# Redesigning a nanobody against a DUF1330 protein

One leucine on a helix of the target lay against three of the starting binder's phenylalanines at once. The target was a DUF1330 domain-containing protein from Rhodobacterales, and the binder was a nanobody (VHH). Nothing was measured in the laboratory: every structure and outcome described here was computed.

Target sequence: MAVTVLALTTLHPGGDAALQTYLDVVGPLMESAGARLVSRHAVARVLAGDGPARYVSLVSYPSEAAVREVFESPAYLALSSVKAAAFSHYEVSLLDRMV

Starting nanobody: EVQLVESGGGLVQPGGSLRLSCTTSTSFIFIDTMGWYRQAPGKQRELVASISRDGSTNYADSMKGRFTISRDNARNTVFLEMNNLTTEDTAVYYCNARILFGDRRIFDYWGQGTQVTVSS

The two are predicted to dock like this:
């Protein structure tokens, strides 16, 4: 069963080099796992509360196992300092469909 | 890192046609827009055509009707069909891939360029 992953991100000022490194590693991993971008949105205006992040992305994977192939991979796990330099906010969640 | 490899350039007579291709080394999932730019000697690099992830195209006014951009996501490839070429189309043609996170950051990746020469 296809599953959806939610990414909530805000880019770190001055983190362009780290972001490039992150994308160069994660792009091939996601492609290999069969990931497909469903949608990406910038938060235009916060209507209530503090807001989730600057950018909201939904990515489809063919299975939860495919998600683990990316997020449990040694290449991904080696990115923690790169992620800290690239993003001031970074949250990734596996979603359950309710309706 | 993203690498772009152009091919399809060469020498052609006025009125002729060429098809340029550009292949990326990495996933299109992060690439928002791909396109072709050109630079003639002594001139600034200018947009020829671009195509977004959703298939939307943008053409420089002087190329409308003569050039067609298309995209094959399965092969990580973008094409430029150039018809009715004139000597004014002589330039190095560069493939571009652009990553956007909203409007805040733009990464541009450029190929090495492929020469197009239109002469009789």
């Amino acid at each position: 069963m296809a599953v959806t992953v939610l990414a909530l991100t805000t880019l770190h000022p001055g983190g362009d080099a780290a972001l490039q490194t992150y994308l160069d590693v994660v792009g091939p991993l996601m492609e290999s796992a069969g990931a497909r971008l469903v949608s990406r949105h910038a938060v235009a205006r916060v209507l209530a509360g503090d807001g989730p992040a600057r950018y909201v992305s939904l990515v489809s994977y063919p299975s939860e196992a495919a998600v683990r192939e990316v997020f449990e991979s040694p290449a991904y796990l080696a990115l923690s300092s790169v992620k800290a330099a690239a993003f001031s906010h970074y949250e990734v969640s596996l979603l359950d469909r309710m309706v | 890192e993203v690498q772009l490899v152009e091919s399809g350039g060469g020498l052609v007579q006025p009125g002729g046609s060429l098809r340029l291709s550009c292949t990326t080394s990495t996933s299109f999932i992060f690439i928002d827009t791909m396109g072709w730019y050109r630079q003639a000697p002594g001139k600034q690099r200018e947009l020829v055509a671009s195509i977004s992830r959703d298939g939307s195209t943008n053409y420089a006014d002087s190329m409308k009707g003569r050039f067609t951009i298309s995209r094959d996501n399965a092969r990580n490839t973008v094409f430029l069909e150039m018809n009715n070429l004139t000597t004014e189309d002589t330039a190095v043609y560069y493939c571009n891939a652009r990553i956007l996170f909203g409007d805040r950051r733009i990464f541009d990746y450029w190929g090495q360029g492929t020469q197009v020469t239109v002469s009789s």

Residues are numbered sequentially along each chain, without an antibody numbering scheme. The leucine was target Leu23, met by binder Phe30 from the CDR1 loop and by Phe101 and Phe107 from CDR3. Around it, the target offered hydrophobic Leu11, Leu19, Val26 and Met30, along with charged Asp16, Asp24, Glu31 and Arg40. Each step was made on, and compared with, the working design, meaning the best design up to that point.

Step 1. Phe30Trp, Phe101Trp and Gly102Ser together left predicted binding about the same. Binder Trp30 hydrogen-bonded to the backbone of target Leu23 but lost the phenylalanine's contact with Val26. Trp101 exchanged target Tyr55 for Leu19 and Phe87 and made a backbone hydrogen bond to Arg40, while binder Ser102 settled against Tyr55. These new contacts brought no net gain, so the starting sequence remained the working design.

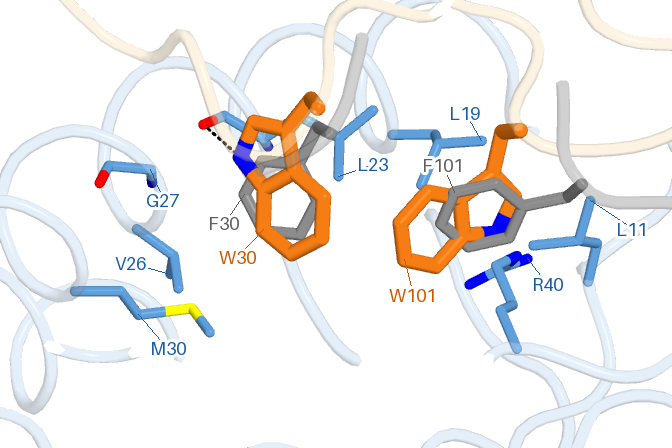
Phe101Trp and Phe30Trp, with old side chains in gray, new ones in orange, and target residues including Leu11, Leu23, Met30 and Arg40 in blue. The close-ups each come from a single predicted structure, whose polar contacts are dashed; the discussion ignores those that don't recur across predictions.

Step 2. With Arg53Gln and Arg105Gly, predicted binding was weaker. Binder Arg53, in CDR2, had rested on target Leu37, close to the like charge of Arg40. Arg105 had touched target Leu11, hydrogen-bonded to the His12 backbone and formed a salt bridge with Asp16. The variant could not be placed reliably on the target, and neither substitution could be blamed alone.

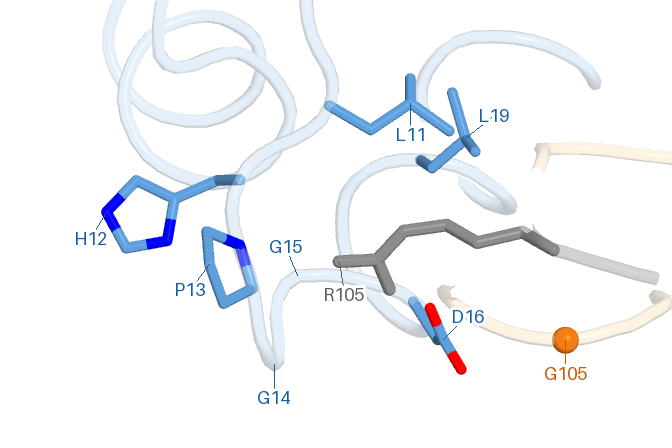
Arg105Gly, overlaid on the earlier pose beside target Leu11, His12 and Asp16.

Step 3. Ile29Gln was predicted to be damaging. The binder's isoleucine had nestled against target Met30, Ala35, Arg36 and Leu37, and with glutamine no dependable binding position emerged. A polar amide was probably a poor partner for this largely nonpolar patch, since burying it costs hydrogen bonds to water.

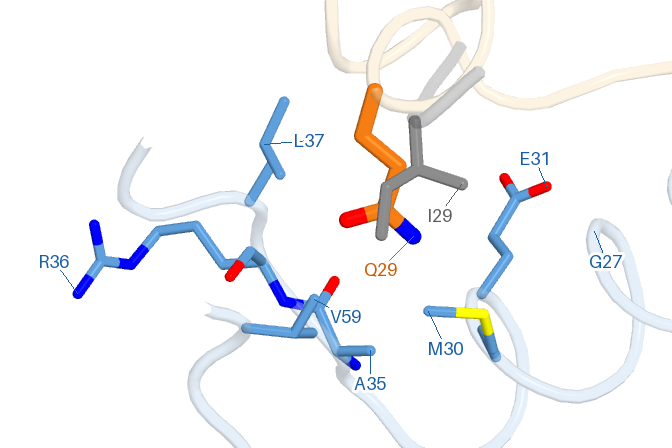
Ile29Gln, overlaid on the earlier pose near target Met30, Ala35, Arg36 and Leu37.

Step 4. Arg53Tyr with Phe107Leu came out behind in the prediction. Binder Phe107 had lain across target Asp16, Leu19, Gln20 and Leu23, a stretch of helix that the smaller leucine might cover less fully. However, the residue facing target Leu37 changed too, and the modelled complex was too uncertain to separate the effects.

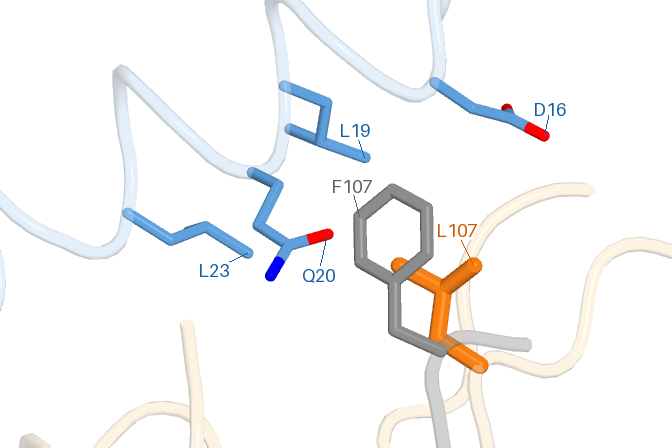
Phe107Leu beside target Asp16, Leu19, Gln20 and Leu23.

Step 5. Phe30Ser, Arg53Lys and Arg104Asp were together predicted to diminish binding. Binder Phe30 had covered target Leu23, Val26, Gly27 and Met30, whereas Arg104 had only grazed Leu11 and Tyr55, and lysine preserved the charge at position 53. Loss of the ring was therefore a plausible cause, although no trustworthy structure was available to support that reading.

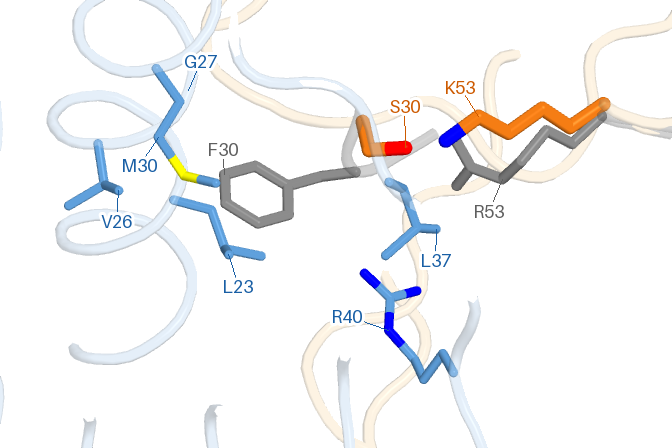
Phe30Ser and Arg53Lys, overlaid on the earlier pose near target Leu23, Met30, Leu37 and Arg40.

Step 6. After Ile29Tyr, Arg104Trp and Arg105Tyr, the modelled interface deteriorated. These substitutions removed two positive charges and put bulky rings at positions that had faced target Met30, Leu11 and Asp16. Crowding was possible, but the variant's placement was unresolved and the cause stayed open.

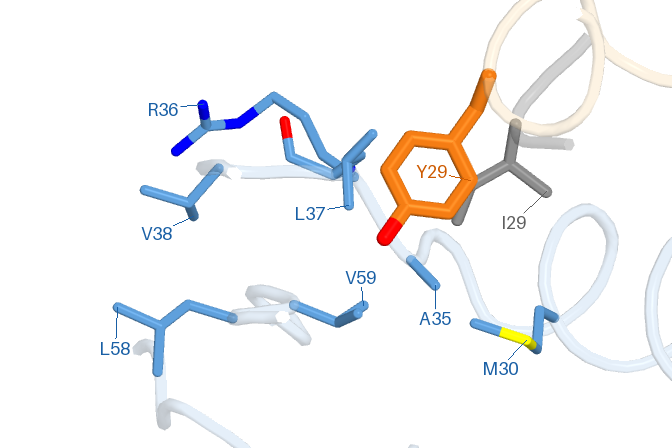
Ile29Tyr, overlaid on the earlier pose beside target Met30, Ala35, Arg36 and Leu37.

Step 7. Phe30Thr, on its own, made predicted binding weaker. The binder's ring had lain over target Gly27, where the absence of a side chain leaves a shallow hollow on the helix. Threonine gave no clear bound arrangement, and was probably too short and polar to span the surface from target Leu23 to Met30.

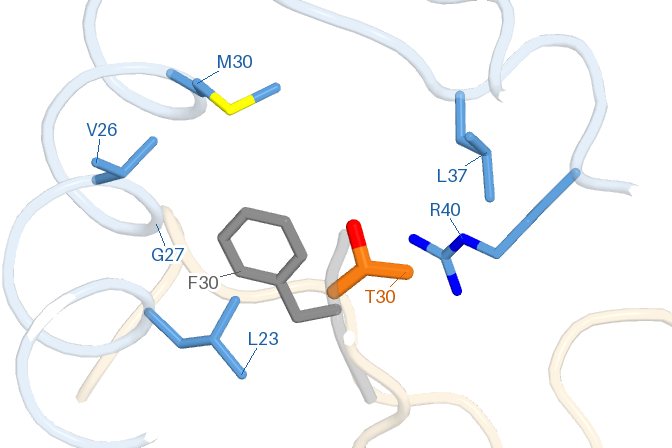
Phe30Thr, overlaid on the earlier pose near target Leu23, Val26, Gly27 and Met30.

Step 8. The combination of Phe30Tyr, Arg104Lys and Phe107Leu was predicted to be damaging. Each substitution was conservative, yet together they left the binder's position in doubt. Tyrosine may have brought an unpartnered hydroxyl to the nonpolar patch around target Val26. Phe107Leu had also appeared in step 4, which made it a suspect without isolating it.

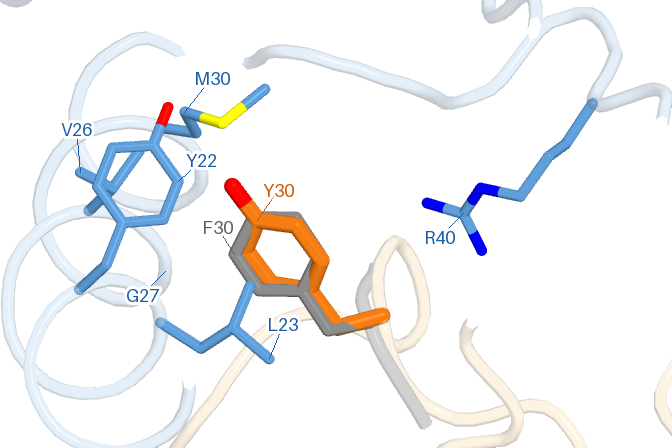
Phe30Tyr among target Tyr22, Leu23, Val26, Gly27 and Met30.

Step 9. Phe30Met came out behind in the prediction. Methionine is hydrophobic and fairly large, but no convincing fit replaced the ring's contacts with target Leu23, Val26, Gly27 and Met30. Taken with step 7, this suggested that hydrophobicity alone was insufficient and that the patch suited a flat, rigid side chain.

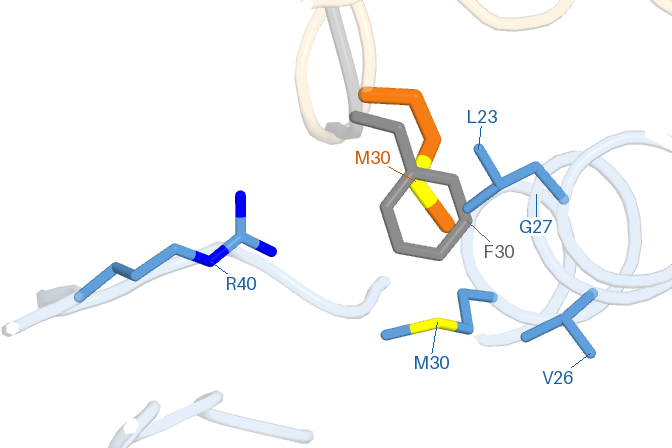
Phe30Met beside target Leu23, Val26, Gly27 and Met30.

Step 10. Phe101Trp with Arg104Asp was predicted to be tolerated, with no clear gain. Binder Trp101 kept target Leu11, Leu23 and Arg40 as neighbors and traded Tyr55 for Leu19. Asp104 made no lasting contact, and the arginine had only skimmed the target, which may explain why reversing the charge mattered so little. The working design was still the starting sequence.

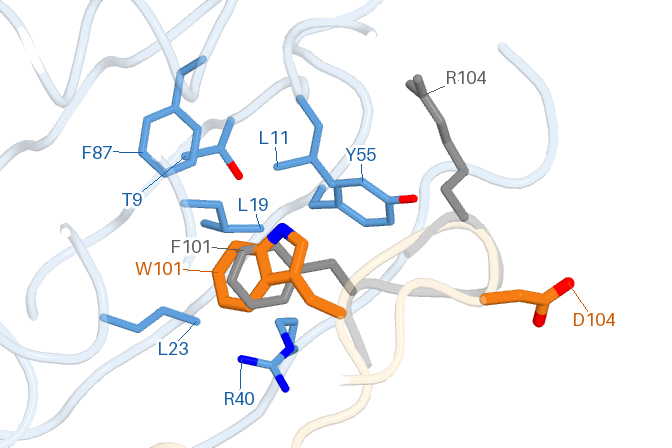
Phe101Trp and Arg104Asp with target Leu11, Leu19, Leu23, Arg40 and Tyr55.

Step 11. With Phe101Trp, Gly102Ser and Arg105Ala, predicted binding was stronger, and all three entered the working design. Binder Trp101 reached target Leu19 and made a backbone hydrogen bond to Arg40, while Ser102 leaned on target Tyr55. Ala105 only brushed target Leu11, Asp16 and Leu19, giving up the arginine's salt bridge and hydrogen bond. Exposed salt bridges often contribute little, and a small residue here may have let the loop settle around the tryptophan.

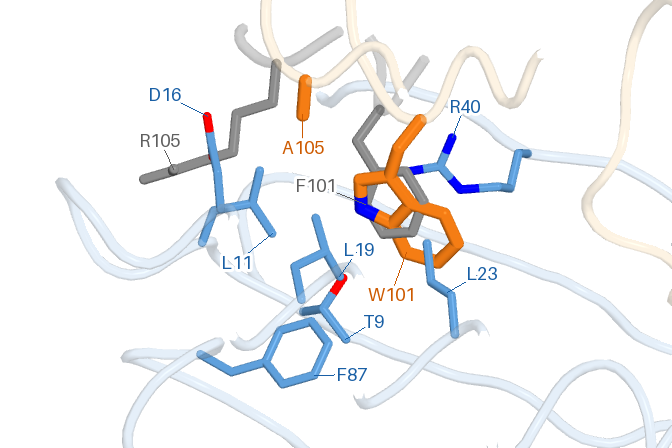
Phe101Trp and Arg105Ala with target Leu11, Asp16, Leu19, Leu23 and Arg40.

Step 12. Ala105Leu and Tyr109Thr made the modelled interface deteriorate sharply. Binder Tyr109 had hydrogen-bonded to target Gln20 and Asp24 and rested against the latter. Threonine also carries a hydroxyl but has far less reach, while leucine may have crowded position 105. Without a credible bound structure, either explanation remained possible.

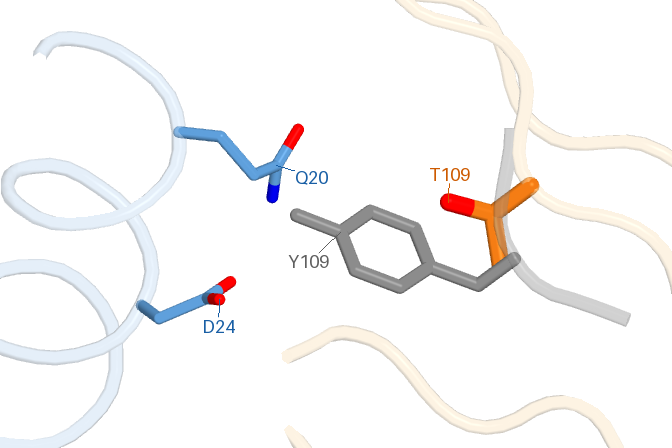
Tyr109Thr beside target Gln20 and Asp24.

Step 13. Phe30Met, Trp101Leu and Phe107Lys came out far behind in the prediction. All three of the binder's rings around target Leu23 were removed, one of them in favor of a charge, and the complex lost any well-defined geometry. This was consistent with an aromatic core carrying the interface, though each ring's share could not be assigned.

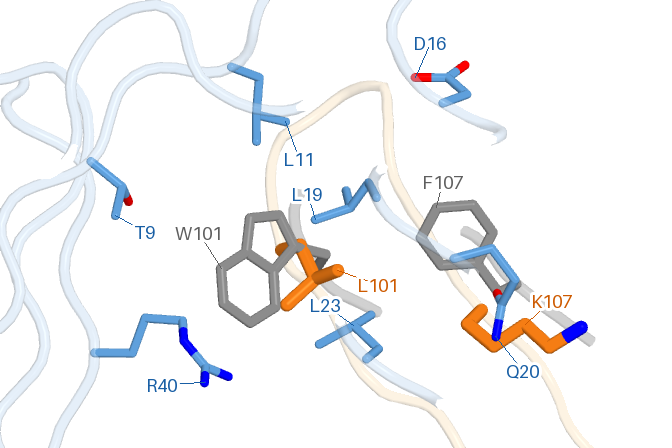
Trp101Leu and Phe107Lys with target Leu11, Asp16, Leu19, Gln20 and Leu23.

Step 14. Ser102Tyr alone was predicted to diminish binding greatly. The binder's serine had fitted against target Tyr55, and the tyrosine variant found no reliable placement. Since both glycine and serine had been accommodated, the likeliest inference was that this position lacked room for a large ring.

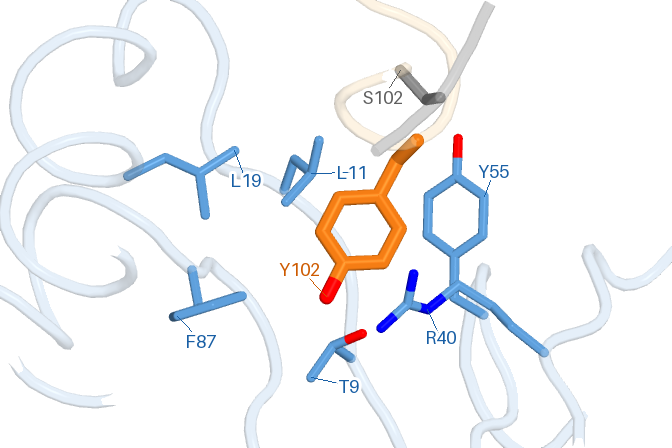
Ser102Tyr near target Leu11, Arg40, Tyr55 and Phe87.

Step 15. Phe30Trp was predicted to be advantageous and joined the working design. The tryptophan kept the contacts with target Leu23, Val26, Gly27 and Met30 and added a hydrogen bond to the Leu23 backbone, while binder Ile29 gained contact with Gly27. An indole offers both a flat face and an NH donor, which probably suited this patch. The design now differed from the neutral variant of step 1 only by Arg105Ala, pointing to a benefit from that alanine in this setting.

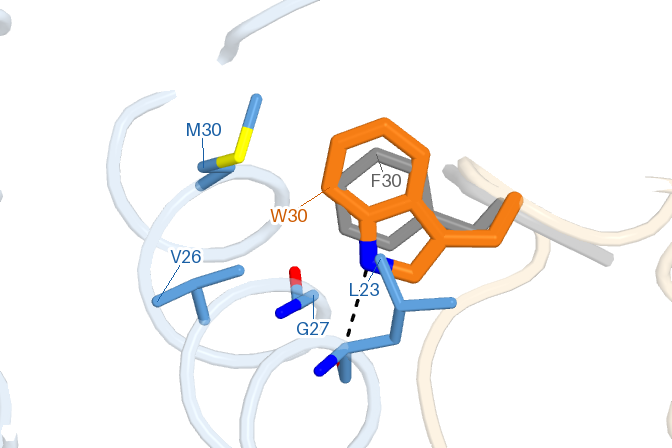
Phe30Trp beside target Leu23, Val26, Gly27 and Met30.

Step 16. Asp103Glu left predicted binding essentially unchanged and was not retained. Neither acidic side chain held a steady contact with the target. Elsewhere, binder Ile29 picked up target Leu37 and Tyr109 settled against target Gln20, without a discernible benefit.

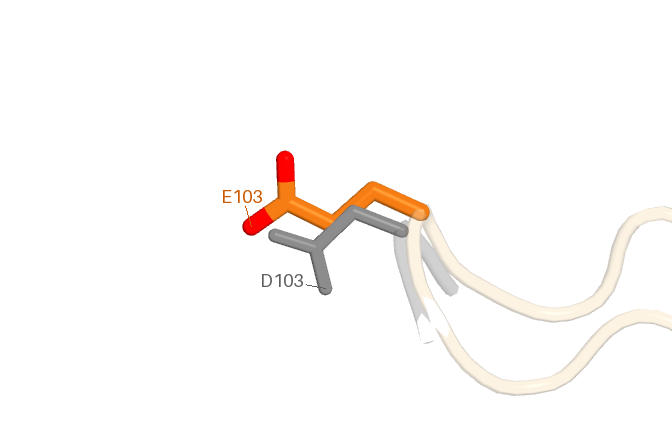
Asp103Glu, with no target residue near enough to be drawn.

Step 17. When Thr33Val accompanied Asp103Glu, the modelled interface improved, and both were carried forward. Binder Glu103 now formed a salt bridge with target Arg54 and a hydrogen bond to Tyr55. Binder position 33 had no persistent target contact before or after. Because the glutamate alone had made no difference, valine may have acted indirectly, perhaps by shifting how the loops sat together.

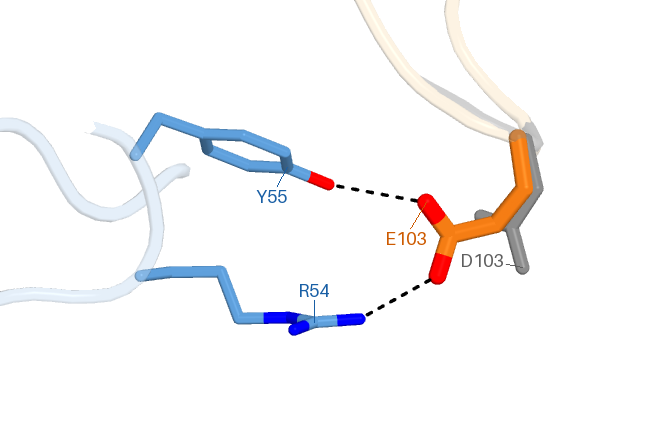
Asp103Glu with target Arg54 and Tyr55.

Step 18. Ser27Gly and Leu100Ile were predicted to boost binding greatly, and both were kept. Binder Ser27 had only grazed target Pro28, whereas Gly27 made a backbone hydrogen bond to target Glu31. Ile100, like the leucine, scarcely met target Arg40. Binder Glu1 came against target Asp24 with a hydrogen bond between their backbones, despite their like charges, and binder Ile99 lost its contact with Leu23. Glycine's flexibility may have let CDR1 approach the helix, but neither substitution was tested alone.

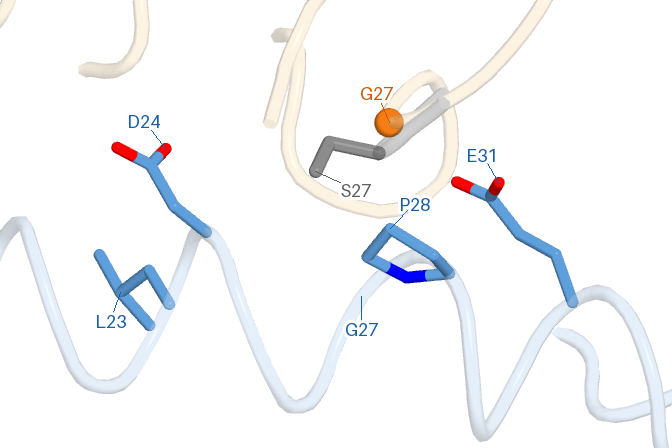
Ser27Gly near target Asp24, Gly27, Pro28 and Glu31.

The design from step 18 was the best overall, with far stronger predicted binding than the start and a confidently modelled interface. It carried Ser27Gly, Phe30Trp, Thr33Val, Leu100Ile, Phe101Trp, Gly102Ser, Asp103Glu and Arg105Ala.

Final nanobody: EVQLVESGGGLVQPGGSLRLSCTTSTGFIWIDVMGWYRQAPGKQRELVASISRDGSTNYADSMKGRFTISRDNARNTVFLEMNNLTTEDTAVYYCNARIIWSERAIFDYWGQGTQVTVSS

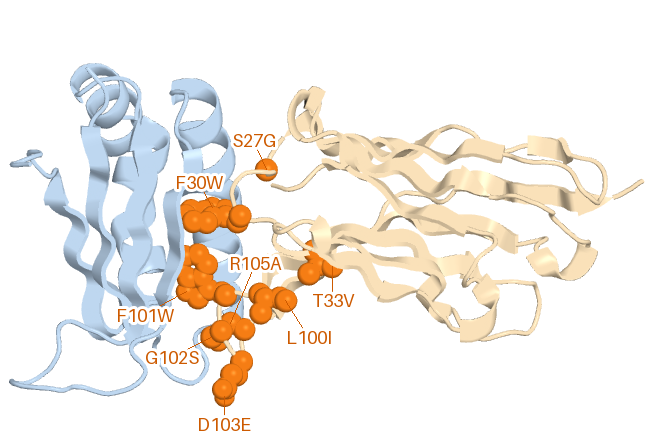
The whole final complex, with the target in pale blue, the binder in pale orange and side chains that differ from the start as orange spheres.

Against this target, the predictions favored three aromatic binder residues around Leu23. Trp30 covered the helix toward target Met30 and hydrogen-bonded to its backbone, Trp101 reached target Leu11, Leu19 and Arg40, and Phe107 lay along the helix from Asp16 to Leu23. Beside this core, they favored hydrophobic Ile29 and small side chains at binder positions 102 and 105.

At the rim, the favored design met the target's acidic residues with polar contacts. Binder Gly27, Phe28 and Ile29 made backbone hydrogen bonds to target Glu31, Tyr109 bonded to target Gln20 and Asp24, and Arg104 now supplied a salt bridge to target Asp16. Binder Val33 and Glu103 were favored as a pair, although the glutamate's contacts did not persist in the final model.

The predictions argued most directly against glutamine at binder position 29, threonine or methionine at 30, and tyrosine at 102. They also disfavored replacing Arg53, Phe107 or Tyr109, placing leucine at 101, and putting glycine, leucine or tyrosine at 105, but those warnings were less certain because each came only from combined substitutions.